Designing an antibody against the molybdopterin synthase sulfur carrier subunit

The target is the molybdopterin synthase sulfur carrier subunit: MCGSVVFFFSRPRSPDRRLFPAQVSVLYFARSAELAGLRCETLSVPRQITSLQLWEEIVKIHPRLAVIRDQVVFAVQQEYVLLGDQLLVLQPGDEVAIIPPISGG

The starting antibody Fv, numbered sequentially along each chain, is: VH: EVQLVESGGALVQPGRSLRLSCAASGFTFGLNAEHWVRQAPGKGLEWVSGIISVRGKIGYADSVKGRFTISRDNAKNSLYLQVNSLRAEDTALYYCVKRLFKLNPEELEIKIVDYWGQGTLVTVSS VL: DIVMTQFPLSLPVTPGEPASISCRSSQSLIYNGVEDALDWYLQKPGQSPQLLIYLASNRASGVPDRFSGSGSGTDFTLKISRVEAEDVGVYYCMQSRGGGTFGQGTRLEIK

Modelled complex:
């Protein structure tokens, strides 16, 4: 399971929920866990974010992950997502799996 | 449960072409790699060609490059191998193989599961 | 163009005794700086091949723990700690670092 959770959310006095980031669990599978130095963590990220932007936030925290940029795949909301302009609409508690290069396939 | 059924194997003369098919049934979640592997009678296994599902990367064994073409029809959940300019050395049982990369979120590991069909026989004889 | 070579090609074994099969590649199979793209298969008589070991040392689902894989780079070993009658068949190593290549196979027989 994930380690310590850092909650960063507050509710504004207005109902504009776009001001609240989503707390998501990032799960580092196989080689990506070695590169990140941990198996999972909770991150506070914008609710609407492209897959490439999300990757860039993760690499800021874990620079060694940059070596797999061209081959990494996300698994999010039961779908596989390549890095790019695809917009993710994240909910609190969502899981984002970081899947490193796999051999033969 | 995933099941693979190959078809299209036949007895043909050298220089002819065949289209091998592999129909998959069952639902799988995960990254997949789909392959053709052949086995000549009384001989060992030989990898022929493969596709990686998400990136669509295709590979061929040197022995078949330029003569064989792998393709996939996602709507029919089917894998194909067009085998052209057949030679006696292409005589073999052709297996369809689906490798599933299963995510295990509790252990944060990737498990591999292979599914193999029973094969379809191609015989190239004059 | 990666060549895979197995030793031995024929392996008669007494039931209950250990067995060891070696596989060597013409170039390193390390594909991500750490893991080796090397798999082991068993083809029992009259059956399609089945995966035993993936990435050099990971047992596939349902494979008994008497099977183990080791090695890295260019030299790999499959071990069976106690051979049983059901282990009869042909064992193949396969690289998947670039395309695919099977070794020649090792026929395991009960003597």
């Amino acid at each position: 399971m994930c380690g310590s959770v850092v909650f960063f959310f507050s509710r504004p006095r207005s109902p504009d929920r776009r001001l609240f980031p989503a707390q998501v669990s990032v799960l580092y599978f196989a080689r990506s866990a070695e590169l990140a130095g941990l198996r999972c963590e909770t991150l506070s990220v914008p609710r609407q974010i492209t897959s490439l932007q999300l990757w860039e936030e993760i690499v800021k925290i874990h620079p060694r992950l940059a070596v797999i940029r061209d081959q990494v795949v996300f698994a999010v909301q039961q779908e596989y997502v390549l890095l790019g302009d695809q917009l993710l609409v994240l909910q609190p508690g969502d899981e984002v799996a970081i899947i490193p290069p796999i051999s033969g396939g | 449960e995933v099941q693979l059924v190959e078809s299209g194997g036949a007895l043909v003369q050298p220089g002819r072409s065949l289209r091998l098919s592999c129909a998959a049934s069952g639902f799988t979640f995960g990254l997949n790699a789909e392959h053709w592997v052949r086995q000549a009678p009384g001989k060992g296994l030989e990898w022929v060609s493969g596709i990686i599902s998400v990136r669509g990367k295709i590979g061929y064994a040197d022995s078949v490059k330029g003569r064989f073409t792998i393709s996939r029809d996602n709507a029919k959940n089917s894998l194909y191998l067009q085998v052209n300019s057949l030679r006696a050395e292409d005589t073999a049982l052709y297996y369809c193989v689906k490798r599933l990369f299963k995510l295990n979120p509790e252990e944060l590991e990737i498990k591999i599961v292979d599914y193999w069909g029973q094969g379809t026989l191609v015989t190239v004889s004059s | 163009d990666i060549v895979m070579t197995q030793f031995p090609l024929s392996l008669p074994v007494t039931p209950g005794e250990p067995a060891s099969i070696s596989c060597r590649s013409s170039q390193s199979l390390i594909y991500n700086g750490v893991e080796d793209a090397l798999d082991w298969y068993l083809q029992k008589p009259g059956q399609s091949p089945q995966l035993l070991i993936y990435l050099a040392s990971n047992r596939a689902s349902g494979v008994p723990d008497r099977f183990s894989g080791s090695g890295s780079g260019t030299d790999f070993t499959l071990k069976i700690s106690r051979v049983e009658a059901e282990d009869v068949g042909v064992y193949y190593c396969m690289q998947s670092r670039g395309g695919g290549t099977f070794g020649q196979g090792t026929r395991l027989e009960i003597k």

All structures and outcomes here are computed predictions rather than measurements.

The first candidate mutates heavy-chain I to Q at position 52 and R to W at position 55. The isoleucine rests on target G105, while the arginine touches target Q71 and L82 and hydrogen-bonds to the backbone from D70 to V72. Predicted affinity is higher, making this the running best. The glutamine only grazes G105, but the tryptophan keeps the Q71 bond and meets V73 and I102. Its ring may suit these nonpolar neighbors, though either mutation could be responsible.

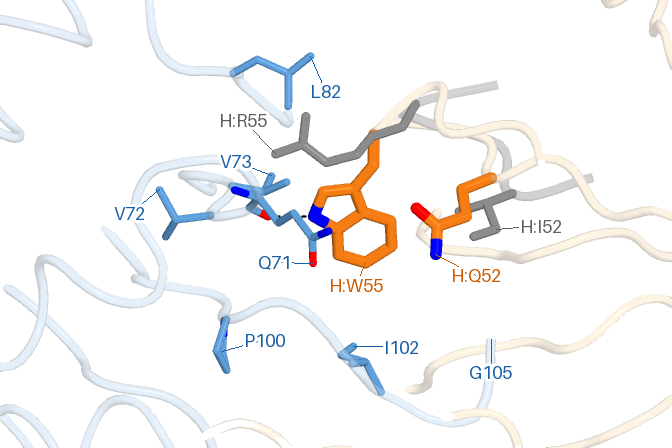
Heavy-chain R to W at 55 and I to Q at 52 near target Q71, V73 and G105, with old side chains gray, new ones orange and target residues blue. Dashes in these pictures mark polar contacts in a single prediction; the text follows the consensus of the predictions, so the two can differ.

Next come heavy-chain V to I at position 54 and N to D at 104, with light-chain G to N at 100. The valine lies against target V73, Y80 and L82, the asparagine brushes F29, and the glycine has no lasting contact. This candidate comes out ahead in the prediction, and its mutations are kept. Each position retains the same contacts, which leaves the gain unexplained, although isoleucine may fill its hydrophobic patch better.

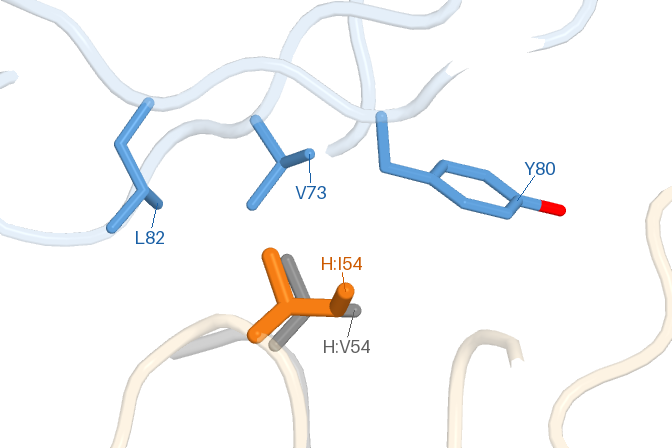
Heavy-chain V to I at 54, beside target V73, Y80 and L82.

Heavy-chain F to L at position 101 and E to K at 106 accompany light-chain A to V at 37. The phenylalanine contacts target I102, the glutamate has no steady partner, and the alanine skims S103. The result scores below the running best. Leucine still reaches I102, lysine grazes M1 and valine meets S103, so the cost may lie in losing the aromatic ring or reversing a charge.

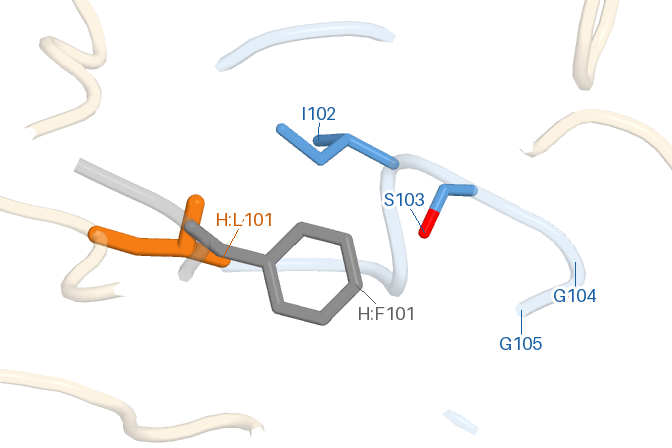
Heavy-chain F to L at 101, near target I102 and S103.

Another candidate takes heavy-chain L to F at position 31, L to I at 108, and light-chain S to T at 96. The first leucine touches target Y80 and I99, the second L27, F29 and R39, and the serine hydrogen-bonds to S103 and G104. Predicted affinity is about level, so the running best stands. Phenylalanine adds I102 and isoleucine adds C40, perhaps offsetting lost hydrogen bonds to target A30 and S103.

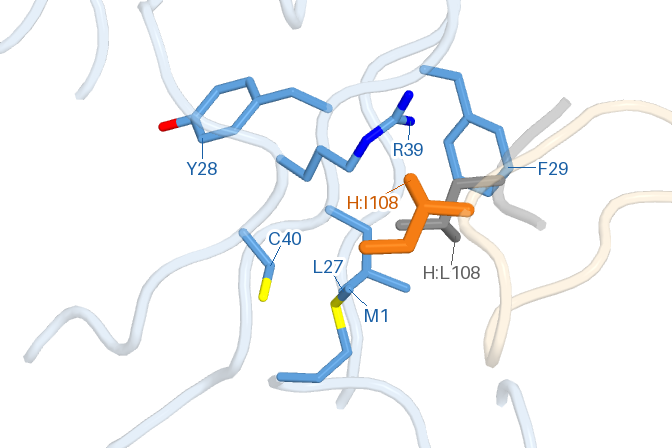
Heavy-chain L to I at 108, among target L27, F29, R39 and C40.

Heavy-chain I to Y at position 110 is tried with light-chain G to S at 33 and V to L at 34. The isoleucine sits against target F29, A30 and I102 and the valine against R31 and E34, while the glycine has no regular partner. The candidate is far inferior by the score. Tyrosine loses F29, leucine holds no steady contact, and serine merely brushes E34. The larger side chains may fit poorly.

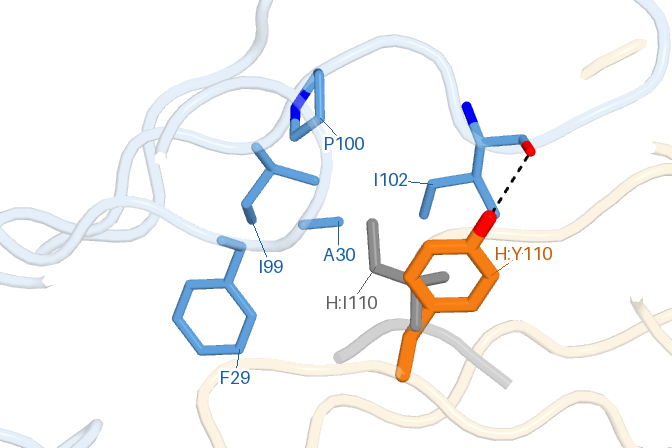
Heavy-chain I to Y at 110, near target F29, A30 and I102.

The next mutations are heavy-chain L to R at positions 103 and 108, plus light-chain Y to M at 31. Together the leucines cover target L27, F29, R39 and I99, and the tyrosine leans on P101. Predicted affinity is much lower, and the antibody cannot be placed reliably. Positive charges probably clash with a greasy patch bordered by the target's own R39.

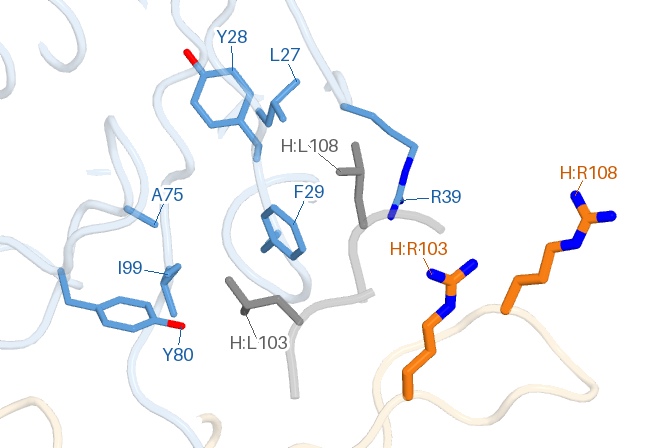
Heavy-chain L to R at 103 and 108, overlaid on the earlier design's pose near target F29, R39 and I99.

At the same heavy-chain sites, both touching target F29, come L to M at position 103 and L to Y at 108, with light-chain A to S at 37 beside target S103. This comes out behind in the prediction. Methionine and serine preserve their predecessors' contacts, but tyrosine loses F29, and neighboring heavy-chain E107 loses its backbone bond to target R39. The bulky ring may disturb the loop.

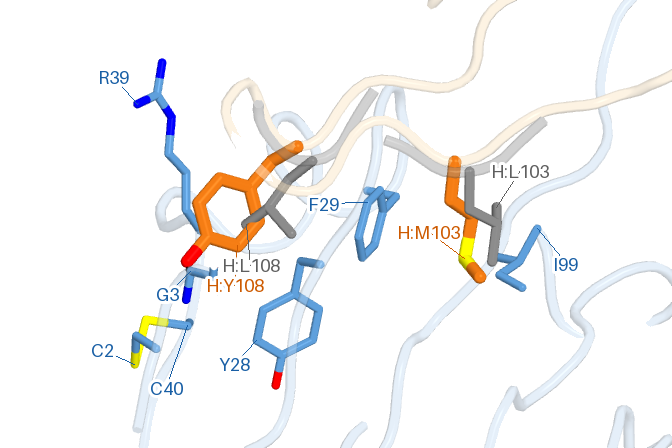
Heavy-chain L to Y at 108 and L to M at 103, near target F29, R39 and I99.

Heavy-chain W to M at position 55 and E to I at 109 join light-chain E to D at 35. The tryptophan contacts target Q71 and V73, the first glutamate forms a salt bridge with R39, and the second touches R31. The score is essentially unchanged, and nothing is carried forward. Methionine keeps only Q71, isoleucine grazes F29, and aspartate has no steady partner. The contacts do not explain why these losses are tolerated.

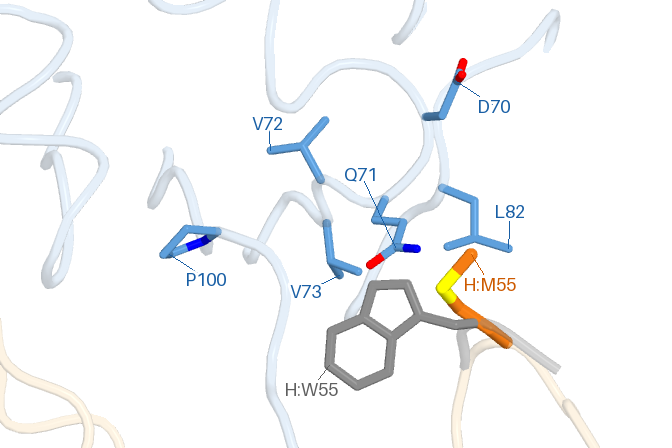
Heavy-chain W to M at 55, near target Q71 and V73.

The following candidate has heavy-chain F to E at position 101, with light-chain Y to F at 31 and N to D at 32. The old residues touch target I102, P101 and I68, respectively. It scores far below the running best. The new phenylalanine spans target P101 to S103 and aspartate forms a salt bridge with R31, but glutamate sits against I102. Shielding a charge from water beside a nonpolar residue is a likely cost.

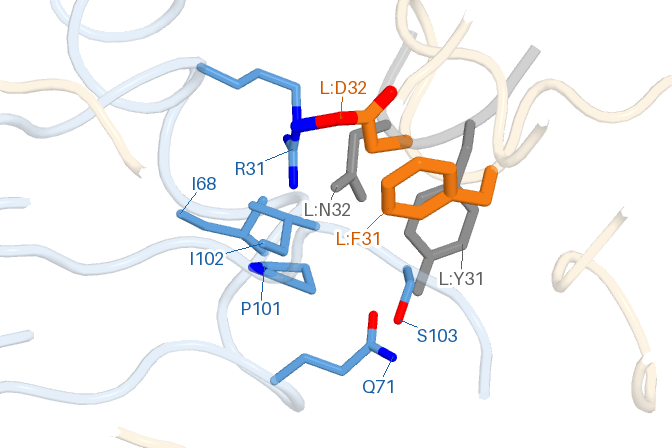
Light-chain Y to F at 31 and N to D at 32, near target R31, P101 and I102.

Heavy-chain L to F at position 31 returns, now with light-chain S to D at 96. The leucine contacts target Y80 and I99, and the serine bonds to S103 and G104. Predicted affinity is lower. Phenylalanine keeps the same partners and aspartate bonds along target S103 to G105, but heavy-chain H35 and W55 lose hydrogen bonds to the target's backbone. Since phenylalanine appeared in a level candidate earlier, suspicion falls on the negative charge near the target's C-terminus.

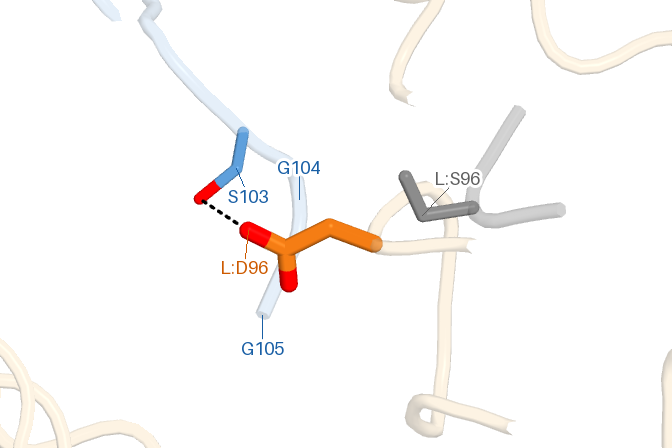
Light-chain S to D at 96, beside target S103, G104 and G105.

Heavy-chain L to I at position 31 and F to E at 101 are then combined with light-chain Y to F at 31. The outgoing residues cover target Y80, I99, P101 and I102. The combination falls far behind in the prediction, with no dependable pose. It shares two mutations with an earlier steep drop, and the glutamate is again a plausible but unisolated cause.

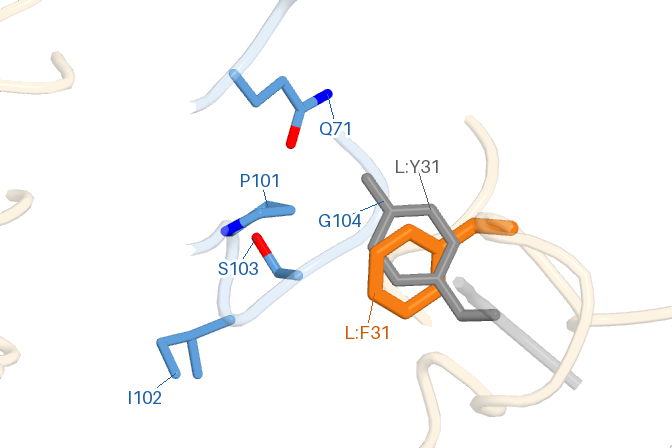
Light-chain Y to F at 31, near target P101, I102 and S103.

Within the heavy chain, another candidate makes A to I at position 33, F to W at 101 and I to D at 112. The alanine touches target G105, the phenylalanine I102, and the isoleucine skims I102 and S103. It is greatly inferior by the score. The modelled complex is too uncertain to read, but extra bulk and charge may disrupt the space holding the target's tail.

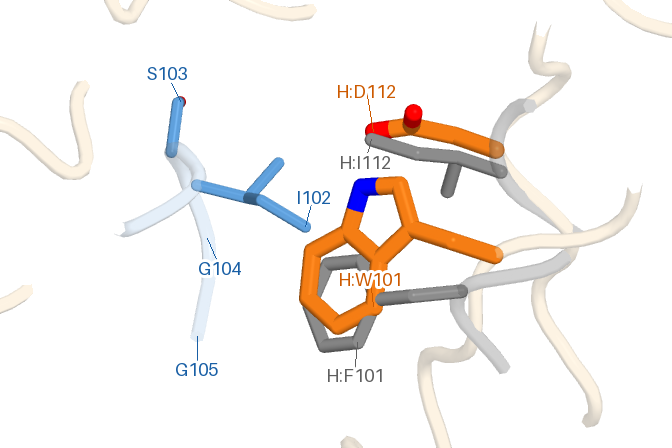
Heavy-chain F to W at 101 and I to D at 112, overlaid on the earlier design's pose along target I102 to G105.

Heavy-chain A to Y at position 33 and E to M at 109 come with light-chain N to E at 32. The original partners are target G105, R39 and I68, respectively. The prediction is roughly a tie, leaving the running best in place. Tyrosine lies along the target's tail and bonds to the I102 backbone, so bulk can fit here. The new glutamate's salt bridge with target R31 may balance the one lost at R39.

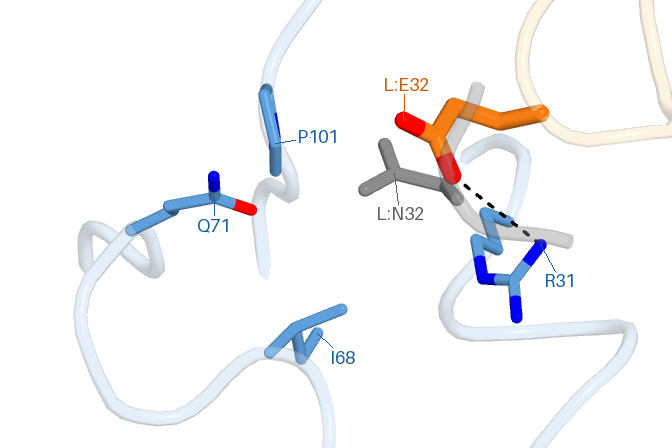
Light-chain N to E at 32, near target R31 and I68.

Heavy-chain L to P at position 103 and V to T at 113 are paired with light-chain A to V at 37. The leucine rests on target F29 and I99, the old valine has no stable contact, and the alanine grazes S103. This candidate scores above the running best and replaces it. The pose shifts, with proline retaining F29 and I99, the new valine meeting S103, and threonine still unengaged. Proline may stiffen the loop helpfully, though no mutation is isolated, and the same valine appeared in a lower-scoring candidate.

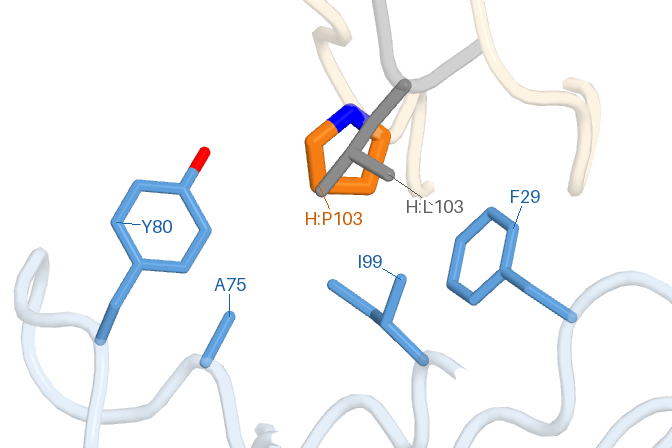
Heavy-chain L to P at 103, near target F29 and I99.

That candidate is the overall best, with predicted affinity far higher than at the start and a confidently modelled interface. It carries heavy-chain Q52, I54, W55, P103, D104 and T113, and light-chain V37 and N100: VH: EVQLVESGGALVQPGRSLRLSCAASGFTFGLNAEHWVRQAPGKGLEWVSGIQSIWGKIGYADSVKGRFTISRDNAKNSLYLQVNSLRAEDTALYYCVKRLFKPDPEELEIKITDYWGQGTLVTVSS VL: DIVMTQFPLSLPVTPGEPASISCRSSQSLIYNGVEDVLDWYLQKPGQSPQLLIYLASNRASGVPDRFSGSGSGTDFTLKISRVEAEDVGVYYCMQSRGGNTFGQGTRLEIK

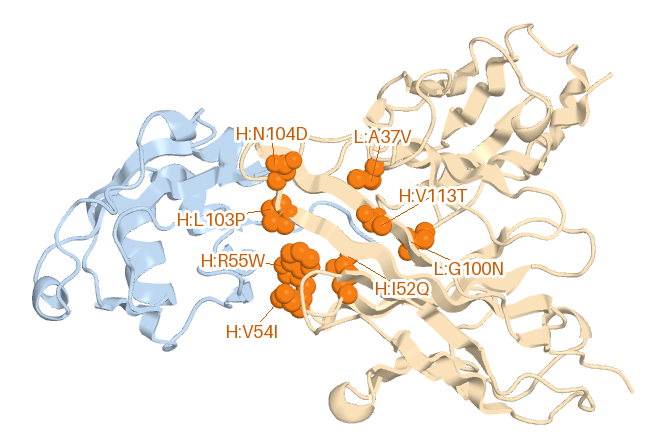
The final complex, with the target pale blue, the binder pale orange and side chains that differ from the start as orange spheres.

Against this target, the predictions favor hydrophobic side chains over the main contact patches. Heavy-chain L31, I54 and W55 cover the surface around target V73, Y80 and L82, with methionine apparently tolerated at 55. Compact nonpolar residues at heavy-chain 103, 108 and 110 suit the region of target L27, F29 and I99.

Along the target's tail, P101 to G105, they favor aromatic heavy-chain F101 and light-chain Y31, supported by nonpolar heavy-chain I112 and light-chain V37. Heavy-chain Q52 and K57 and light-chain S96 supply hydrogen bonds to the tail's backbone.

Because mutations come in groups, the warnings are tentative. The predictions discourage charge at heavy-chain 101, 103, 108 and 112 or light-chain 96, and tyrosine at heavy-chain 108 or 110. Salt bridges to target R31 or R39 bring no clear predicted advantage, so nonpolar fit comes first.